# Fitting a nanobody to Cas2

The starting design is a 126-residue nanobody that sits against strands and a helix of its target, the CRISPR-associated endoribonuclease Cas2.

Target sequence: MNLIEPINKVFYIAVYDITNPKKLPKVLKTFRKYMNWVQNSAFEGYLTAKQYQSLKEKLSAIINKEKDSIIFYYAEEQKHIGKKIIGTEKNEITQFF

Starting nanobody: QVQLVESGGGLVQAGGSLRLSCAVSGRTFIYPSMGWFRQAPGKEREFVAGIDMIGGTTYVADSAKGRFTISRDNAKNSVYLQMDSLKPEDTALYYCAASRIIVIRGSLREEEIDYWGQGTQVTVSS

Co-folded model of the target and the binder:
């Protein structure tokens, strides 16, 4: 068994706009299984292709594709995306470090 | 520099088939969204088919459902459009398109496209 496997992970930023507020808790619970919460309507994190596809399928089953929006931005590495914060950083995980 | 190179267009009789190919040349970056648009003379460019290059999910416009199939070959960084049961109204300039975003809606809008091919002509005769 190979303990060092090539893991092809890609960095994603997901943003969403869900019109039915009753669906929002399930959307958030689904995102939290795969990605890190950044702020309202935004998650980020590294995903393998399998994780990405699983997340996309689960979200597709929850949302109304005619009225709702979920967009994934994609980069090979997080460092390839410039990030500047104005105001308070809401991500509690980064606040511990 | 990124270039999209289409091939496979041509003249075909109604009822016939064509297979379009689009290869990404230049950098090795994989675009997560790729697809095909078409523009007939005097009309606006319209979405035909798209594919999520990471997950493999495909989307086909209503006008092409059941007749066109989009597929991918990630090793060659390429997408293909199999066009069956062609009709004269399918005559158009077909453009390969690529985007750095993925939209769960499935179909892509022109403003969401980052790169366009030069187009390959498909002509369907009666």
């Amino acid at each position: 068994m190979n303990l060092i496997e090539p893991i092809n992970k890609v960095f994603y930023i997901a943003v969403y706009d869900i019109t039915n507020p009753k669906k929002l808790p399930k959307v958030l619970k689904t995102f939290r299984k795969y990605m890190n919460w950044v702020q309202n309507s935004a998650f980020e994190g590294y995903l393998t292709a399998k994780q990405y596809q699983s997340l996309k399928e689960k979200l597709s089953a929850i949302i109304n594709k005619e009225k709702d929006s979920i967009i994934f931005y994609y980069a090979e590495e997080q460092k390839h995306i410039g990030k500047k914060i104005i105001g308070t950083e809401k991500n509690e995980i980064t606040q511990f470090f | 520099q990124v270039q999209l190179v289409e091939s496979g267009g041509g003249l075909v009789q109604a009822g016939g088939s064509l297979r379009l190919s689009c290869a990404v040349s230049g950098r090795t970056f994989i675009y997560p969204s790729m697809g095909w648009f078409r523009q007939a003379p005097g009309k606006e460019r319209e979405f035909v088919a798209g594919i999520d290059m990471i997950g493999g999910t495909t989307y086909v416009a209503d006008s092409a459902k059941g007749r066109f199939t989009i597929s991918r070959d990630n090793a060659k960084n390429s997408v293909y459009l199999q066009m069956d049961s062609l009709k004269p109204e399918d005559t158009a300039l077909y453009y390969c398109a690529a985007s750095r975003i993925i939209v769960i809606r499935g179909s892509l809008r022109e403003e969401e496209i980052d790169y366009w091919g030069q187009g390959t002509q498909v002509t369907v005769s009666s």

Numbering is sequential along each chain, with no antibody scheme. In the binder's CDR3 loop, Ile102 and Ile104 form backbone hydrogen bonds with target Phe72 and Ile70, while Ile101 rests on target Ile71 and Tyr73. In CDR2, Asp52 forms a salt bridge with target Lys56, and Ile54 nestles among target tyrosines. CDR1 reaches target Tyr74 and Glu76.

All structures and binding changes here are computed, not measured. Each mutant is built on the template, the best binder so far.

## Ile30→Leu/Met34→Pro/Ile102→Leu

How would you characterise this mutant's binding? Improved, by prediction, so it becomes the template. Leu30 lies against target Tyr74 and Ala75, where isoleucine only grazes Tyr74. Leu102 keeps the backbone bond but shifts its packing from target Phe72 to Tyr74, and Pro34 makes no lasting contact. Leucine's shape may suit that tyrosine, though no substitution can be credited alone.

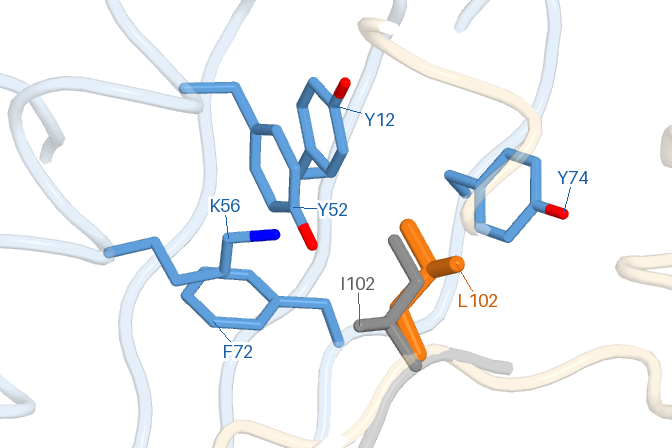
Ile102→Leu, with the old side chain gray, the new one orange, and target residues including Phe72 and Tyr74 blue. Only one of the repeated predictions is pictured each time, with dashes for its possible hydrogen bonds; some don't hold up in repeat predictions, and the text doesn't count them.

## Ser33→Val/Thr57→Trp

What would you expect this pair to do to binding? Probably weaken it greatly, as no reliable pose is predicted. Valine lacks the hydroxyl with which Ser33 can hydrogen-bond to target Tyr74, and tryptophan may crowd target Gln53 and Lys56.

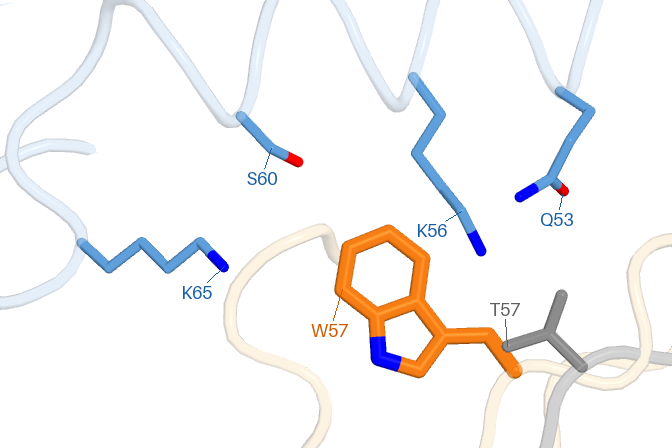
Thr57→Trp beside target Gln53 and Lys56.

## Tyr31→His/Ile101→Asp

Is this mutant an upgrade or a downgrade? A large predicted downgrade, with no convincing placement. Ile101 covers target Ile71 and Tyr73, where burying a charged aspartate is probably costly.

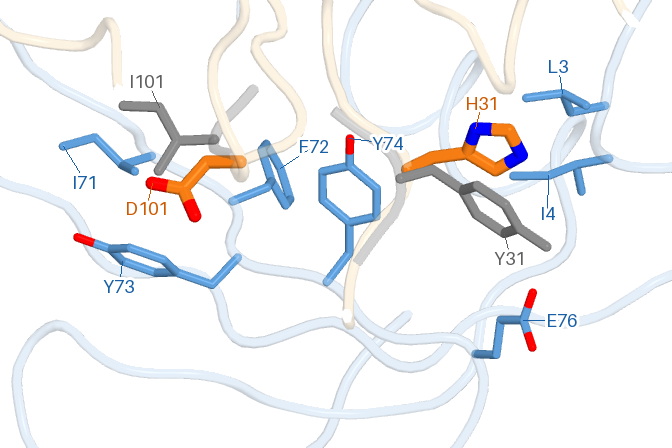
Ile101→Asp/Tyr31→His overlaid on the template's pose, near target Ile71, Tyr73 and Tyr74.

## Tyr31→Phe/Gly55→Ala/Leu102→Arg

Do these substitutions cost anything? Yes, predicted binding falls and the pose becomes uncertain. Leu102 lies against target Tyr52 and Tyr74, a site that may not accommodate a long, charged arginine.

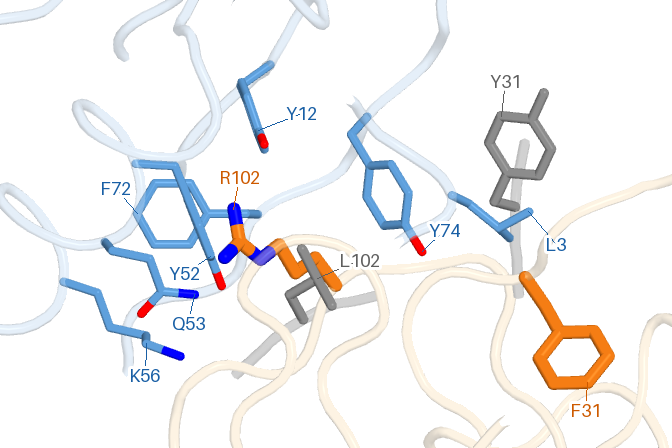
Leu102→Arg/Tyr31→Phe overlaid on the template's pose, near target Tyr52 and Tyr74.

## Leu30→His/Gly55→Asn/Gly56→Asn

How does binding fare here? It is predicted to be severely impaired, with no settled pose. Polar histidine may replace Leu30 poorly against target Tyr74 and Ala75, and losing two flexible glycines could strain CDR2.

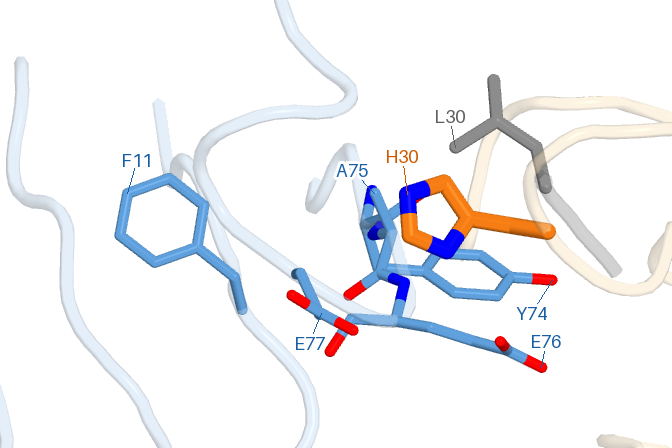
Leu30→His overlaid on the template's pose, near target Tyr74 and Ala75.

## Tyr31→Leu/Ile54→Leu/Ile104→Leu

What, if anything, should three leucines do to binding? They are expected to weaken it sharply, and no dependable complex emerges. Ile54 fits against target Tyr12, Ala49 and Tyr52, and Ile104 between the target's helix and strand. Moving a side-chain branch preserves hydrophobicity but may spoil either fit.

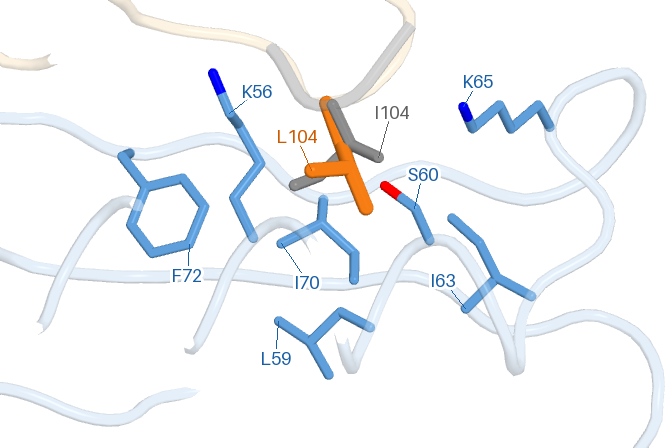
Ile104→Leu among target Lys56, Ile63, Ile70 and Phe72.

## Ile54→Leu/Thr57→Ala/Val103→Asp

Is this a step up or down? A long step down in predicted binding, without a trustworthy pose. Besides the altered shape at binder position 54, aspartate brings a possibly unwelcome charge where Val103 brushes target Ile70 and Ile71.

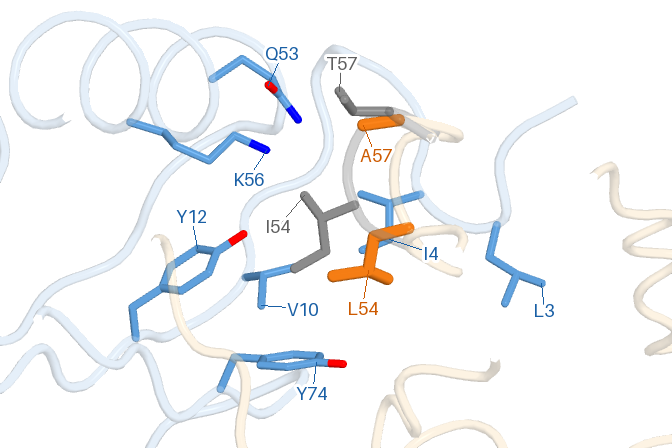
Ile54→Leu/Thr57→Ala overlaid on the template's pose, near target Tyr12, Gln53 and Lys56.

## Pro32→Tyr/Ile54→Tyr/Ile101→Tyr

Is there a price for three tyrosines? Yes, much predicted binding is lost, along with any clear pose. Both isoleucines already sit against target side chains, so larger rings may lack room. Replacing Pro32 could also loosen CDR1.

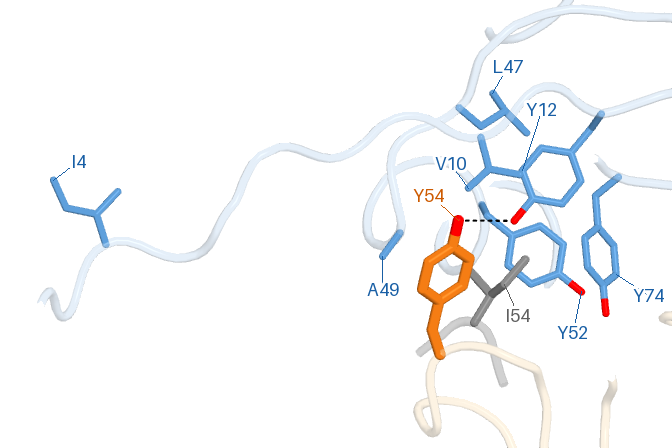
Ile54→Tyr among target Tyr12, Ala49 and Tyr52.

## Asp52→Ala/Ile54→Leu/Ile101→Val

How would you describe the outcome for this trio? Greatly impaired binding is predicted, with the placement unresolved. Alanine cannot reproduce Asp52's salt bridge to target Lys56 or its hydrogen bond to target Tyr52. The smaller valine may also cover less of target Ile71 and Tyr73.

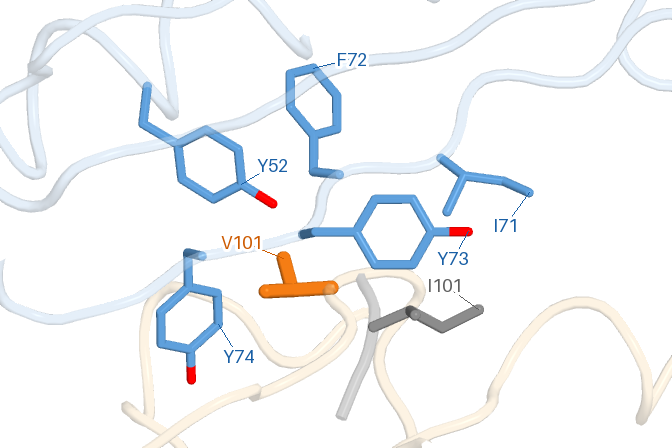
Ile101→Val beside target Ile71 and Tyr73.

## Leu30→Ser/Tyr31→Leu/Ile54→Leu

What effect on binding would you anticipate here? A weakening, according to the prediction, which offers no firm pose. Serine probably gives up Leu30's packing against target Tyr74 and Ala75. Every mutant carrying Leu54 fares worse, although that substitution never appears alone.

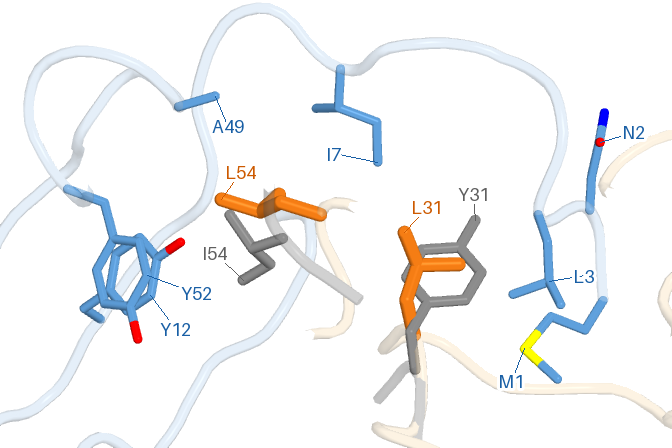
Ile54→Leu/Tyr31→Leu with target Leu3, Tyr12 and Tyr52.

## Tyr59→Ile/Ile101→Phe

Does this pair upgrade or downgrade binding? A downgrade is predicted, and the pose is doubtful. Isoleucine cannot supply Tyr59's hydrogen bond to target Lys56, and phenylalanine may fit awkwardly over target Ile71 and Tyr73.

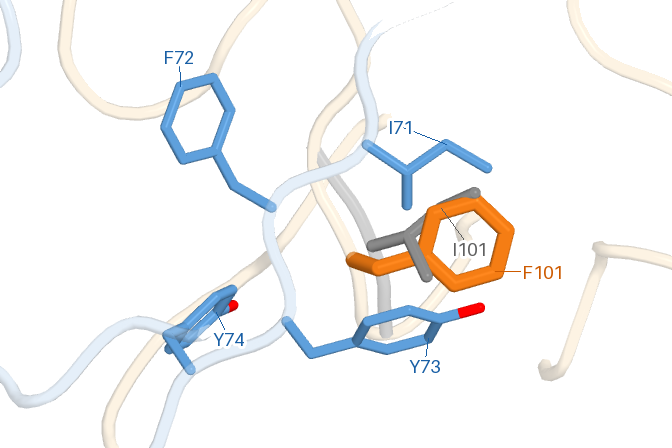
Ile101→Phe beside target Ile71 and Tyr73.

## Phe29→Tyr/Leu102→Val/Val103→Ile

Does this mutant sacrifice any binding? Yes, a great deal by prediction, and it cannot be placed reliably. Shorter valine may miss Leu102's contacts with target Tyr52 and Tyr74. Its effect cannot be separated from replacing Phe29, which rests on target His80, or enlarging Val103.

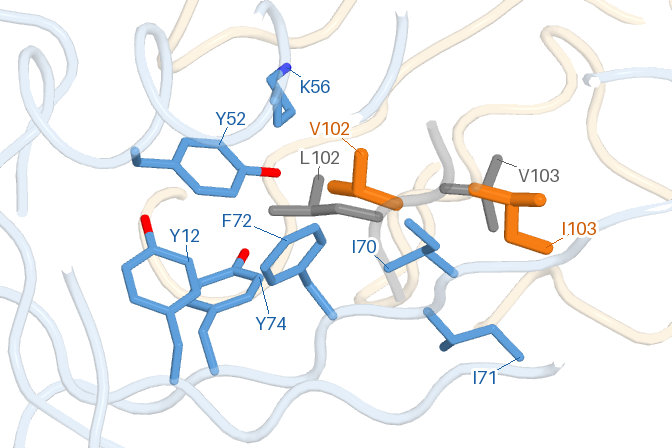
Leu102→Val/Val103→Ile with target Tyr52, Ile71 and Tyr74.

## Phe29→Tyr/Gly106→Ser

How would you characterise binding with this pair? Greatly improved, by prediction, and the mutant becomes the template. The ring at binder position 29 moves from target His80 to Glu76, and Ser106 grazes target Lys65 and Glu66, where glycine has no stable contact. Binder Arg105 gains a hydrogen bond to target Ser69, and Ile104 reaches target Lys65.

These gains apparently outweigh losing Tyr59's hydrogen bond and bringing binder Asp62 near the similarly charged target Glu66. Either substitution, or both, could be responsible.

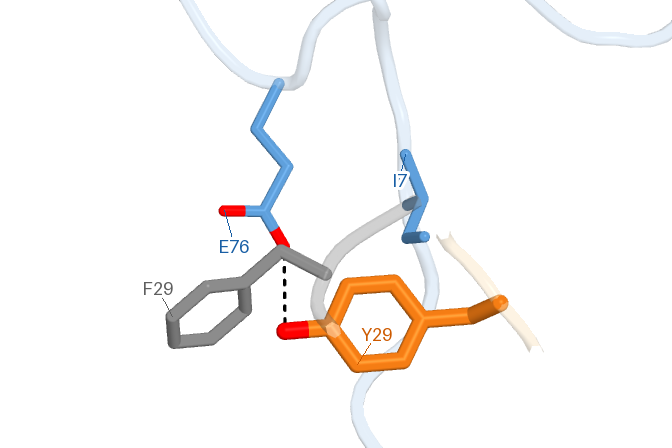
Phe29→Tyr near target Ile7 and Glu76, with the earlier binder overlaid on the mutant's pose.

## Tyr29→His/Asp52→Tyr/Thr57→Ile

What should these substitutions do to binding strength? Probably reduce it steeply, since modelling finds no secure pose. In this template, Asp52 and Thr57 both make polar contacts with target Lys56. Removing the former's charge and the latter's hydroxyl may leave that lysine poorly partnered.

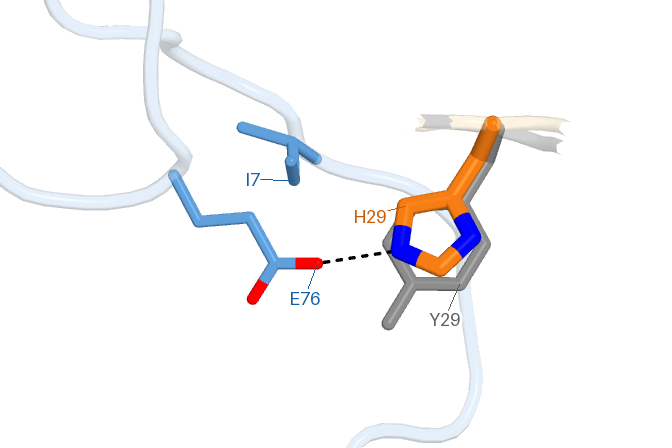
Tyr29→His near target Ile7 and Glu76.

## Tyr29→Phe/Thr57→Ser/Ser99→Ile

For binding, is this an advance or a setback? A predicted setback. Phe29 contacts target Val10, Tyr74 and Ala75 as well as Glu76, Ser57 keeps the hydrogen bond to target Lys56, and Ile99 newly skims target Tyr74. These contacts do not explain the decline.

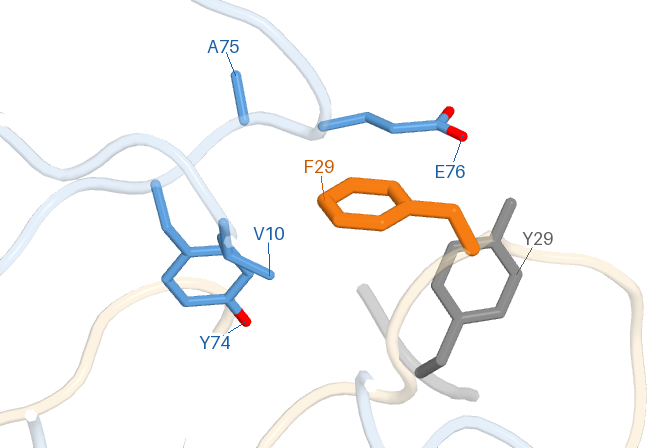
Tyr29→Phe near target Val10, Tyr74 and Glu76, with the template overlaid on the mutant's pose.

## Tyr29→Met/Gly55→Val/Ile104→Tyr

Does this combination cost any binding? Yes, the predicted loss is large, and no credible pose remains. Ile104 occupies a hollow lined by target Leu59, Ile63, Ile70 and Phe72, which may be too tight for tyrosine. Methionine also removes the ring lying against target Glu76.

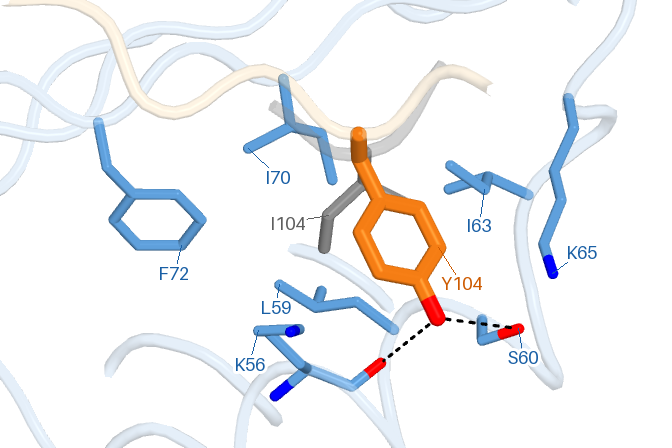
Ile104→Tyr among target Leu59, Ile63, Ile70 and Phe72.

## Asp52→Thr/Arg100→Lys

What is the binding outcome here? Severe impairment is predicted, with the binder's position uncertain. Arg100 only brushes target Phe72 and Tyr74, and lysine retains its charge, so losing Asp52's salt bridge seems the likelier cause.

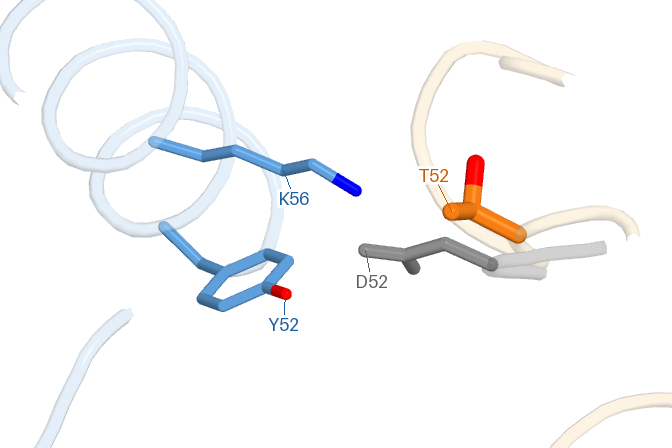
Asp52→Thr overlaid on the template's pose, near target Tyr52 and Lys56.

## Tyr29→Phe/Ser99→Ile

What would you expect from this pair with Thr57 intact? Weaker binding is predicted. Phe29 contacts target Ala75 and Glu76, and Ile99 skims target Tyr74, but Asp52 loses its hydrogen bond to target Tyr52. The earlier decline with this pair therefore does not require Ser57, and may reflect Tyr29's missing hydroxyl, Ile99's bulk, or both.

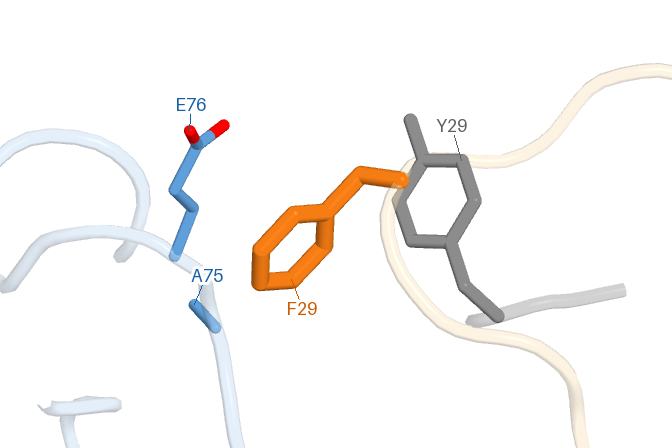
Tyr29→Phe near target Ala75 and Glu76, with the template overlaid on the mutant's pose.

## What Cas2 wants from a binder

The best design carries Phe29→Tyr/Ile30→Leu/Met34→Pro/Ile102→Leu/Gly106→Ser. It is predicted to bind far better than the start, with moderate confidence in the modelled interface.

Final nanobody: QVQLVESGGGLVQAGGSLRLSCAVSGRTYLYPSPGWFRQAPGKEREFVAGIDMIGGTTYVADSAKGRFTISRDNAKNSVYLQMDSLKPEDTALYYCAASRILVIRSSLREEEIDYWGQGTQVTVSS

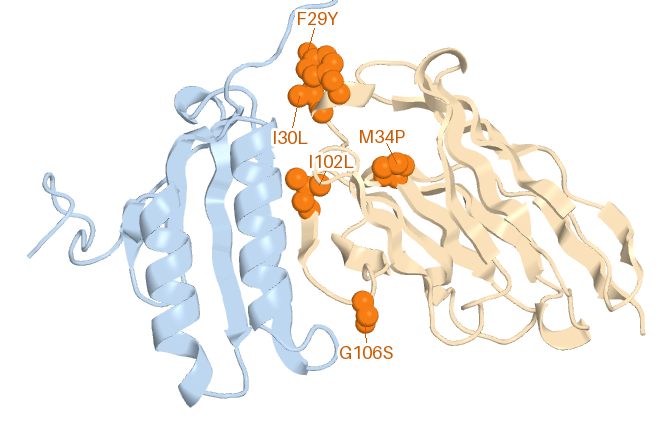
The whole final complex, with the target pale blue, the binder pale orange, and side chains that differ from the start as orange spheres.

The predictions favor a CDR3 whose backbone pairs with target Ile70 and Phe72 and whose aliphatic side chains fit closely: isoleucine at 101, leucine at 102 and isoleucine at 104. In CDR2, they favor a negative charge at 52 facing target Lys56, isoleucine at 54 against the target's tyrosines, and a small hydroxyl-bearing residue at 57. At the edges, binder Tyr29 and Ser106 are favored as a pair.

They disfavor mutants that put charges or large rings at the aliphatic positions, remove binder Asp52, or replace Tyr31 or Gly55. Even exchanging isoleucine for leucine at 54 or 104 warrants caution. Because every mutant combines substitutions, each of these single-position preferences remains an inference.